Client: The target is a cation transporter from Gammaproteobacteria, possibly just one domain of it, and the binder is a nanobody. The chemical problem is that greasy leucines lie beside a charged arginine, next to strands rich in threonine and a tail that ends in mixed charges. One binding surface has to satisfy all of that.
Target sequence: MNKEPSSPCACSGGNGQQTACASEQASTETTVFHVSNMDCRNEEALVRRTLEGMPGVERLLFDLPQRLLTISHREVSADALEQALNSVGMKAQAFRD
Starting nanobody: QVQLQESGGGVVGPGGSLRLACAFSGRTLLIAAIAWFRQTPGEERDFVAAIDLPFGDISYGDFVEGRFTITRDNAKNTVNLQMNFLKPEDTADYYCAARRVGRPAGEYSYWGQGTQVTVSS

In silico complex, binder last:
């Protein structure tokens, strides 16, 4: 009856919105934040220290001119990352739509 | 929205090569990964290859066995699949798909219309 652990999924796509079974095998997610007040290397350093201390954060990519932060992560949600950034004074908004 | 368009399919003899392209457009900051899948009539889609766009990580389905190479051309907003040493069992419709940021790996929400690859002697 409870079958979700036995097979990851069927990769059927009726309308292209179905979850596809990818052999990526990575449980890794990618989240992009716009961080409106991250405009110098001091803020980048603060953000890096804050996020690299979190279990599950794997890689960070900074684009200071555009105030973008891309995070590769697993076992930690985008909401938790946003809250961590906000807690150190960064005004972060995740791209969600 | 994100839009995907495949091209480059066709007919080739066994051992031949084809290069597929997936052009992506629209809200491209929403794309975390581009992947290729293939499907024969009456069967499930098989994963072929994927590339993570921000970090460049690449993965392949087991049946690829080093014959295909996925690459990205940032200047053209395309992801290409170079397919070498093609076999008749590679005959399928090939689909480009995109995983949206904030979705788990393996969850693809945007799909192209497909391009046919036929390998016959």

Consultant: Residues are numbered sequentially along each chain, not by an antibody scheme. The structures and binding effects discussed here are all computed; none has been measured. In the starting model, the binder's Phe55, in CDR2, covers the target's Arg59, Leu60, Leu61, Thr70, Ile71 and Ser72. The binder's Asp57 forms a salt bridge with Arg59, and in CDR3 the backbone of Gly102 pairs with that of the target's Thr30. Each mutant is compared with the incumbent, the best design so far, and replaces it only if it is predicted to be better.

Client: The first mutant carries two mutations, Phe55 to Lys in CDR2 and Gly102 to Tyr in CDR3. With both in place, does the binder bind the target more or less avidly?

Consultant: Less avidly, it seems, so the starting design remains the incumbent. Phe55 covers the leucine-rich patch and Gly102 pairs with Thr30, but neither replacement settles into a confident position. A charged lysine is probably a poor match for leucines and for the target's positively charged Arg59. Since the mutations came together, the predicted loss can't be assigned to either one.

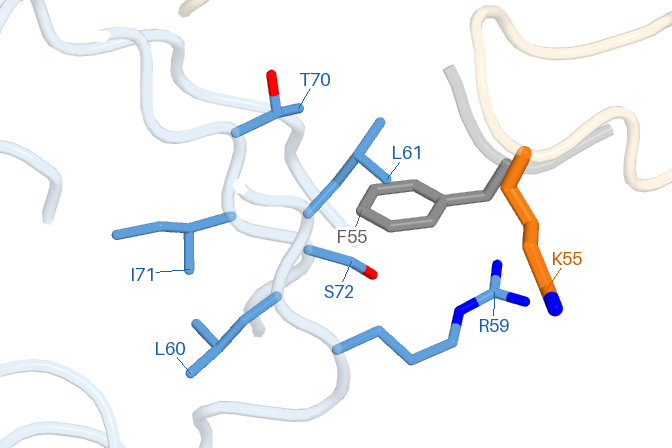
Phe55 to Lys, laid onto the earlier design's pose, with the old side chain in gray, the new one in orange and the target's Arg59, Leu60, Leu61, Thr70, Ile71 and Ser72 in blue. The close-ups each come from a single predicted structure, whose polar contacts are dashed; a bond that most other predictions lack is treated as absent in the text.

Client: Next, Arg100 to Leu in CDR3. Is it a gain-of-affinity substitution?

Consultant: Yes, predicted affinity improves, and Leu100 is carried forward. Arg100 only grazes the target's Asp97 despite its opposite charge, whereas Leu100 rests firmly against it. The binder shifts a little, and Phe55 gives up its contact with Leu60. Perhaps the arginine's charge was going unused, so a compact nonpolar side chain costs little and fits more closely.

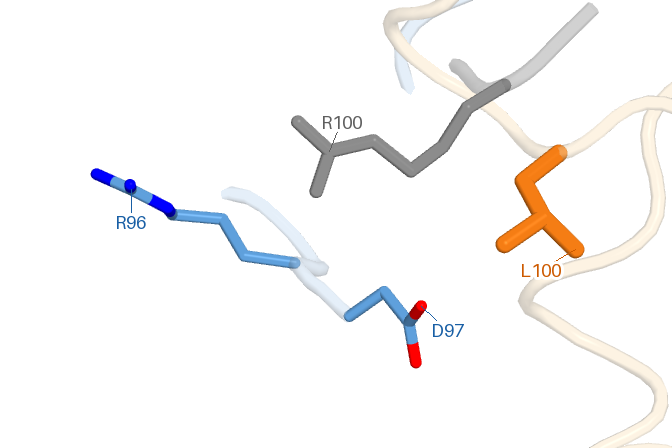
Arg100 to Leu, shown with the target's Arg96 and Asp97.

Client: Back to position 102, this time with Gly102 to Gln alone. Is that an upgrade?

Consultant: Yes, an upgrade by prediction, and Gln102 joins the incumbent. The backbone pairing with Thr30 survives. The new side chain also lies against the target's Thr31 and Ala78, hydrogen-bonds to the backbone of Phe95 and makes another hydrogen bond to Arg96. Glycine has no side chain to offer here, so a long polar one plausibly adds contacts without costing the pairing. The pose shifts as well, so the gain may not be purely local.

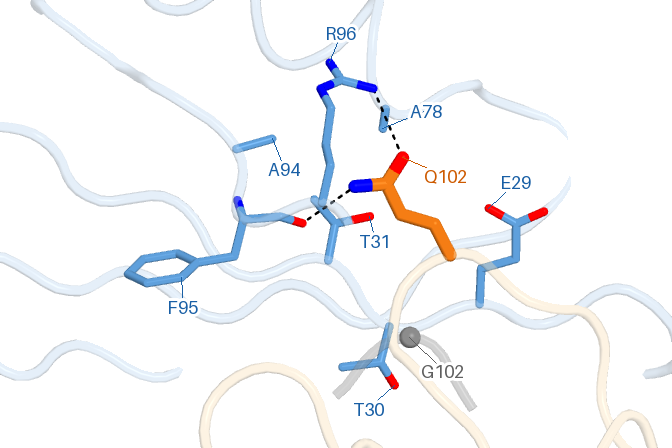
Gly102 to Gln, shown with the target's Glu29, Thr30, Thr31, Ala78, Ala94, Phe95 and Arg96.

Client: Now CDR1. After Leu29 to Gly, does the binder bind the target more or less avidly?

Consultant: Far less avidly, it seems, so Leu29 stays. It sits against the target's Leu68 and Phe95, two nonpolar neighbors. Gly29 has no confidently placed contacts at all. The likely reason is simple: glycine brings no hydrophobic side chain to a spot that uses one.

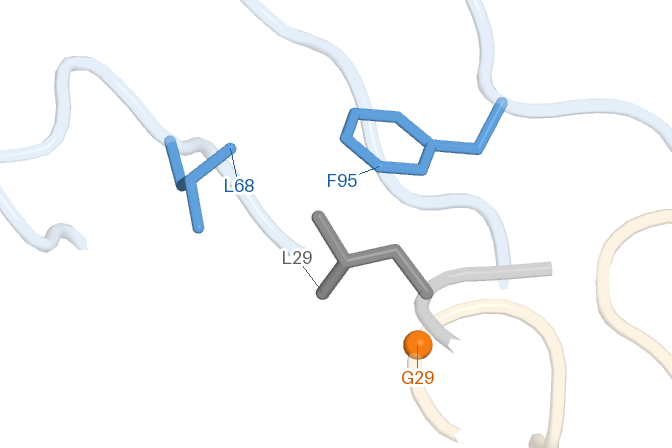
Leu29 to Gly, shown with the target's Leu68 and Phe95.

Client: The next mutant pairs Pro54 to Tyr in CDR2 with Ala105 to Glu in CDR3. Is the pair a gain-of-affinity substitution?

Consultant: Yes, and the predicted improvement is large, so both mutations are kept. Pro54 touches only the target's Thr70. Tyr54 keeps that contact and adds Val32 and Leu61, as might be expected of a larger aromatic ring. Ala105 merely grazes Ser7 and Thr28, while Glu105 packs against Thr28 and pairs with it backbone to backbone. One blemish is that Glu105 lies near the target's Glu4, which has the same charge. The pose shifts, and nothing here separates the two contributions.

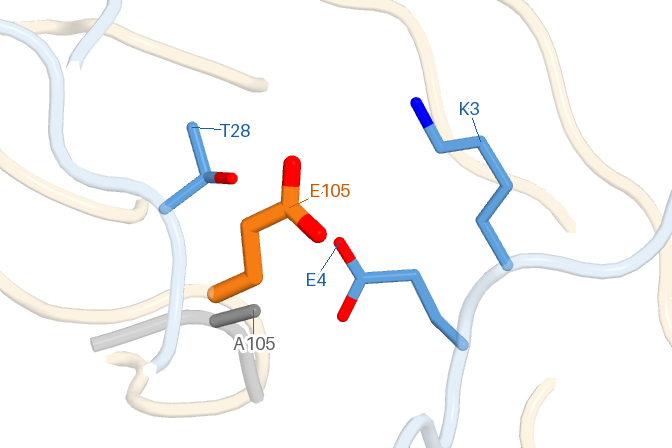
Ala105 to Glu, shown with the target's Lys3, Glu4 and Thr28.

Client: Ser59 to Ala, also in CDR2: is it an upgrade?

Consultant: No, more of a sidegrade in the predictions, and Ser59 stays. The serine barely reaches the target's Glu4, and the alanine has no steady contact. Removing one small hydroxyl that was doing little would be expected to matter little, even though the pose moves somewhat.

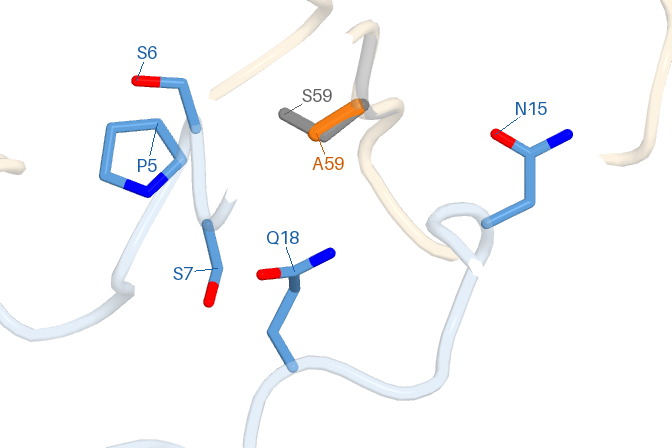
Ser59 to Ala, with the old binder laid onto the new pose, near the target's Pro5, Ser6, Ser7, Asn15 and Gln18.

Client: Another double mutant: Leu53 to Trp in CDR2 and Arg103 to Gln in CDR3. Does the binder now bind the target more or less avidly?

Consultant: Less avidly, it seems, and the incumbent stands. The contacts don't explain why. Position 53 has no steady contact with the target before or after, and position 103 just skims the target's Thr28 and Glu29 in both versions. The pose does shift, but the predictions don't show which mutation is responsible.

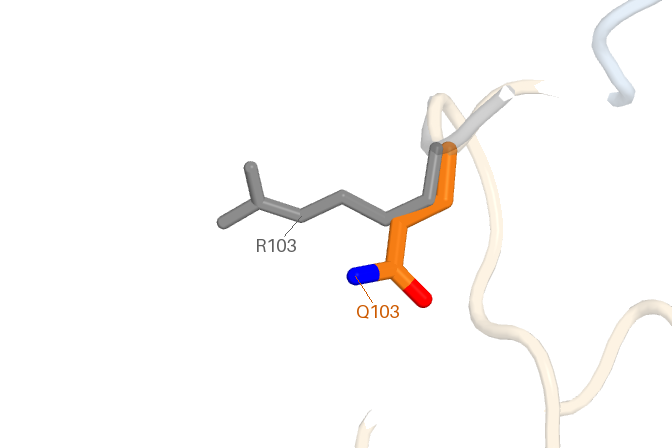
Arg103 to Gln, with the old binder laid onto the new pose and no target residue close enough to be drawn.

Client: Then Tyr108 to Lys, late in CDR3. Is it a gain-of-affinity substitution?

Consultant: No, it sharply reduces predicted affinity, so Tyr108 is retained. In the incumbent, Tyr108 both hydrogen-bonds to the target's Glu4 and packs against it. Lys108 hardly touches Glu4, despite its opposite charge, and the backbone pairing between the binder's Glu105 and the target's Thr28 disappears as the pose shifts. Charge attraction alone apparently doesn't replace what the aromatic, hydrogen-bonding tyrosine provides.

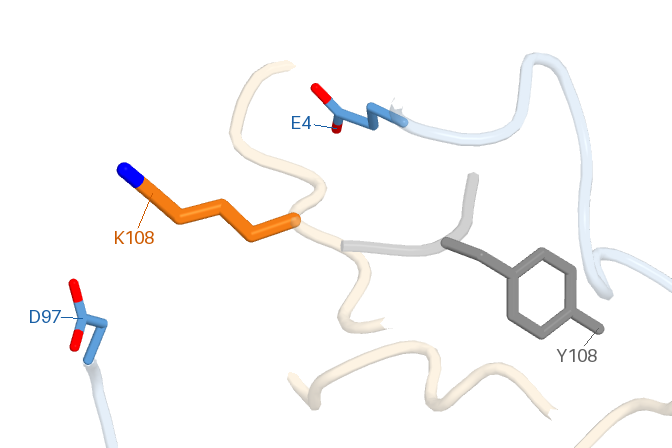
Tyr108 to Lys, with the old binder laid onto the new pose, near the target's Glu4 and Asp97.

Client: Position 103 again, now as Arg103 to Phe on its own. Is it an upgrade?

Consultant: No, more of a sidegrade by prediction, and Arg103 stays for now. Both the arginine and the phenylalanine only brush the target's Thr28 and Glu29. With so little contact in either case, a large change in side-chain character would be expected to have little effect.

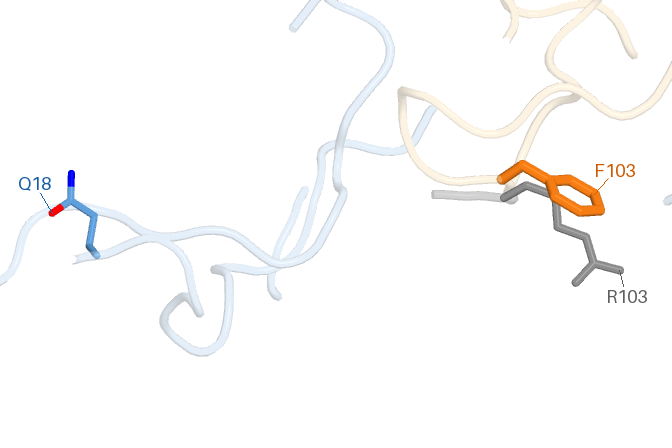
Arg103 to Phe, shown with the target's Gln18.

Client: Position 55 next, with a milder change than lysine. After Phe55 to Leu, does the binder bind the target more or less avidly?

Consultant: Far less avidly, it seems, and Phe55 is kept. In the incumbent it covers the target's Arg59, Leu61, Thr70, Ile71 and Ser72. Leu55 has no confident placement there. Leucine is also hydrophobic, so greasiness alone seems insufficient; the larger, flat aromatic ring is probably what spans this patch.

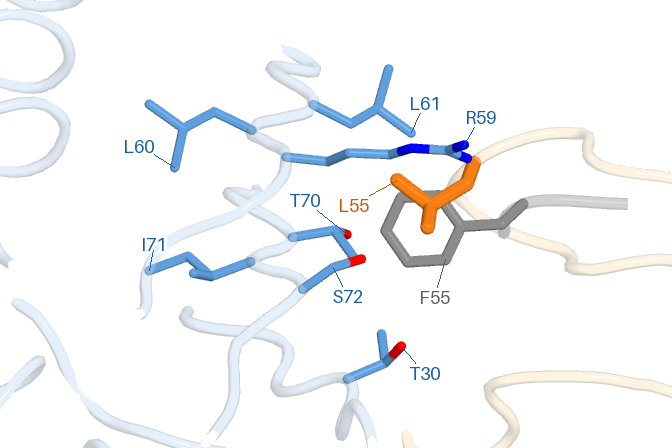
Phe55 to Leu, shown with the target's Thr30, Arg59, Leu60, Leu61, Thr70, Ile71 and Ser72.

Client: And a polar, uncharged choice, Phe55 to Gln? Is that a gain-of-affinity substitution?

Consultant: No, it greatly reduces predicted affinity, and Phe55 stays once more. Gln55 also lacks a confident position over the patch that phenylalanine covers. Glutamine has neither the ring nor the nonpolar character to suit the target's Leu61 and Ile71, which is a reasonable inference for the loss.

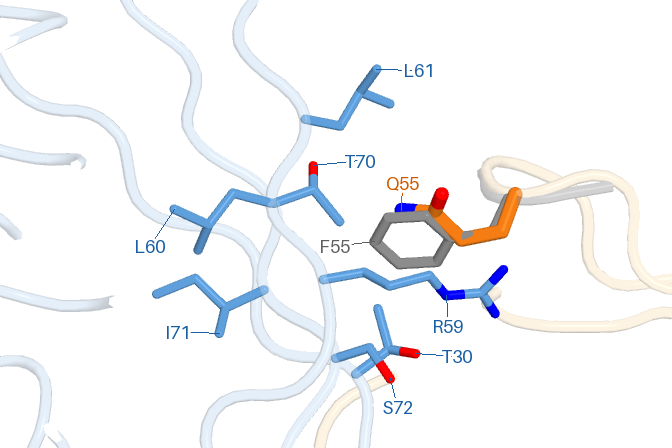
Phe55 to Gln, laid onto the earlier design's pose, with the target's Thr30, Arg59, Leu60, Leu61, Thr70, Ile71 and Ser72.

Client: The next mutant changes Leu29 to Phe in CDR1 and returns Tyr54 to Pro in CDR2. Is the combination an upgrade?

Consultant: No, a marked downgrade in the predictions, so Leu29 and Tyr54 both remain. Phe29 still packs against the target's Leu68 and Phe95. Pro54 keeps Thr70 but loses Val32 and Leu61, as a smaller, ringless side chain might. Elsewhere, Phe55 regains Leu60 but loses Ile71, Ala32 loses Thr30, and Gln102 loses its hydrogen bond to Arg96. The contacts cast more suspicion on Pro54, but the pose shifts and the mutations weren't separated.

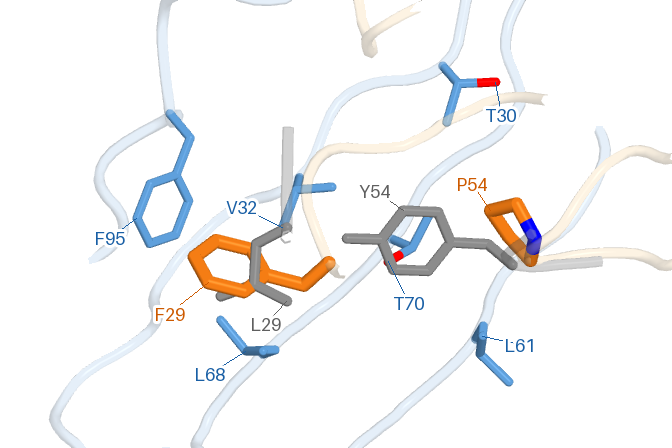
Tyr54 to Pro and Leu29 to Phe, shown with the target's Thr30, Val32, Leu61, Leu68, Thr70 and Phe95.

Client: Two CDR3 arginines change together: Arg99 to Asn and Arg103 to Gln. Does the binder bind the target more or less avidly?

Consultant: More avidly, it seems, and both mutations enter the incumbent. The contacts offer no clear reason. Arg99 formed a salt bridge with the target's Glu24 in the starting model, but in the incumbent it only grazes Glu4 and Thr30, and Asn99 has no steady contact. Gln103 skims Thr28 and Glu29 just as Arg103 did. Gln103 also appeared in the weaker mutant with Trp53, so its effect can't be read from either pair.

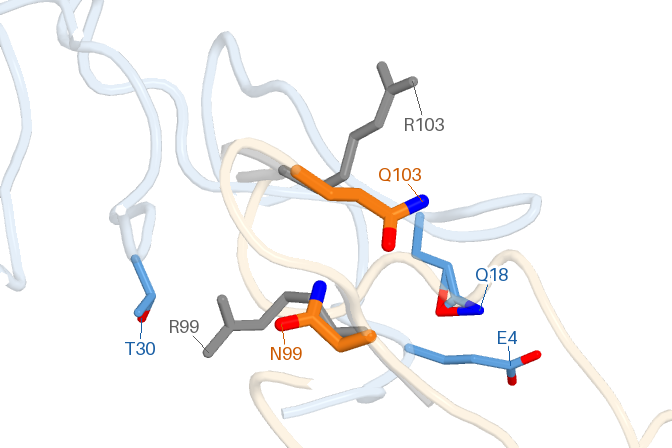
Arg103 to Gln and Arg99 to Asn, shown with the target's Glu4, Gln18 and Thr30.

Client: In CDR1, Arg27 to Leu together with Ala32 to Leu. Is the pair a gain-of-affinity substitution?

Consultant: No, predicted affinity falls heavily, so Arg27 and Ala32 stay. The Arg27 side chain hydrogen-bonds to the backbone of the target's Arg96; Leu27, unable to form such a bond, has no steady contact. Leu32 still packs on Thr30, as Ala32 does. Pro104 gains Ser27 of the target, but Phe55 loses Ile71, Leu100 loses Asp97 and Gln102 loses Ala78. The missing hydrogen bond is a plausible part of the loss, though the larger Leu32 could also contribute.

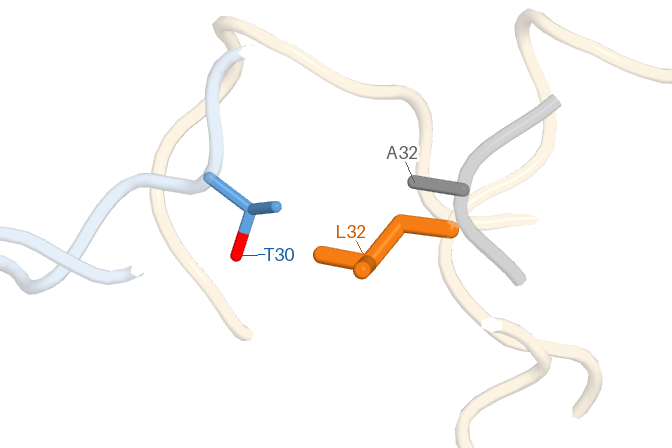
Ala32 to Leu, shown with the target's Thr30.

Client: Then test position 27 alone, with Arg27 to Pro. Is it an upgrade?

Consultant: No, a severe downgrade by prediction, and Arg27 is kept. Pro27 has no confident position, and its side chain can't supply the hydrogen bond that Arg27 makes to the backbone of Arg96. This time no second mutation clouds the result, so position 27 itself appears to matter.

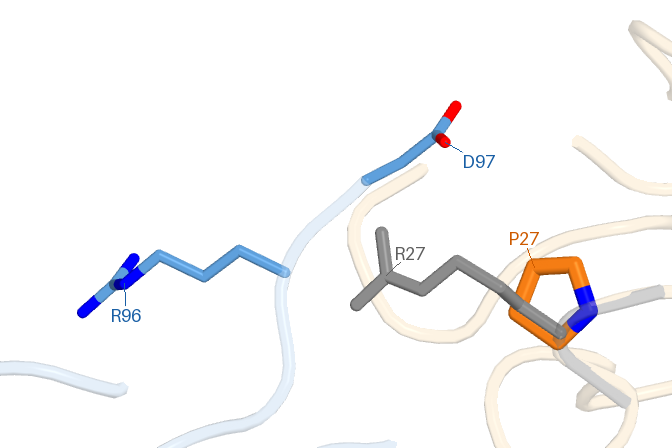
Arg27 to Pro, laid onto the earlier design's pose, with the target's Arg96 and Asp97.

Client: And Glu107 to Asp in CDR3? Does it make the binder bind the target more or less avidly?

Consultant: Apparently neither; predicted binding looks unchanged, and Glu107 stays. Neither side chain has a steady contact with the target, and both carry the same negative charge, so a small difference in length would be expected to count for little.

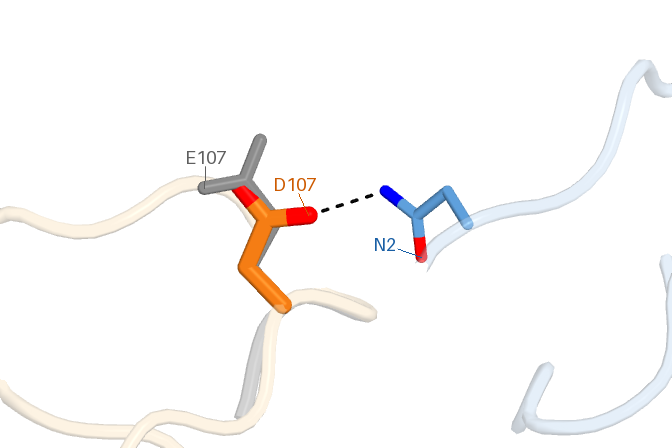
Glu107 to Asp, with the old binder laid onto the new pose, near the target's Asn2.

Client: Which design is the overall best, then?

Consultant: It is the incumbent carrying Tyr54, Asn99, Leu100, Gln102, Gln103 and Glu105, and it is predicted to bind far better than the start.
Final nanobody: QVQLQESGGGVVGPGGSLRLACAFSGRTLLIAAIAWFRQTPGEERDFVAAIDLYFGDISYGDFVEGRFTITRDNAKNTVNLQMNFLKPEDTADYYCAANLVQQPEGEYSYWGQGTQVTVSS

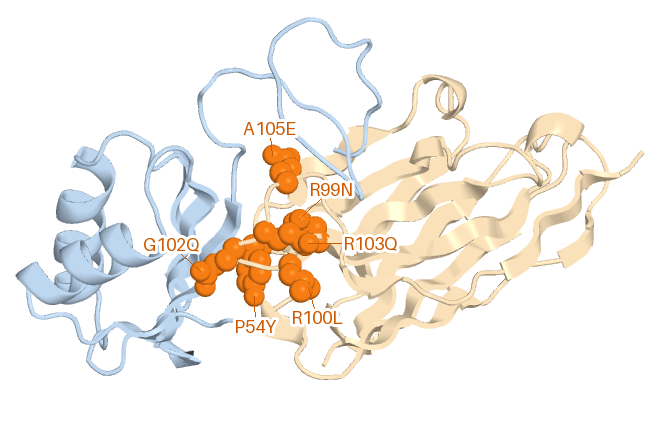
The whole final complex, with the target in pale blue, the binder in pale orange and the side chains that differ from the start as orange spheres.

Client: What does this target want from a binder?

Consultant: The predictions favor an aromatic CDR2 over the patch around the target's Arg59, Leu61, Thr70 and Ile71. Phenylalanine looks essential at 55: leucine and glutamine each fail badly alone, and lysine does poorly in a pair. Tyrosine looks useful at 54, though it was only ever tested alongside another mutation. Asp57 keeps its salt bridge with Arg59 and was never varied.

In CDR1, position 29 needs a hydrophobic side chain facing Leu68 and Phe95; glycine is to be avoided, and phenylalanine remains unresolved. Position 27 favors arginine, for its hydrogen bond to the backbone of Arg96.

In CDR3, a long polar glutamine suits position 102, where it adds side-chain contacts to the pairing with Thr30. Leucine suits 100, against Asp97. Tyrosine is preferred to lysine at 108, and Glu105 is promising but was tested only with Tyr54. Positions 59, 103 and 107 look tolerant of the single changes tried, while the benefit of Asn99 with Gln103 remains unexplained. The main things to avoid are losing the ring at 55, the hydrophobic contact at 29 or the hydrogen bond at 27, and assuming that an opposite charge nearby guarantees a useful contact.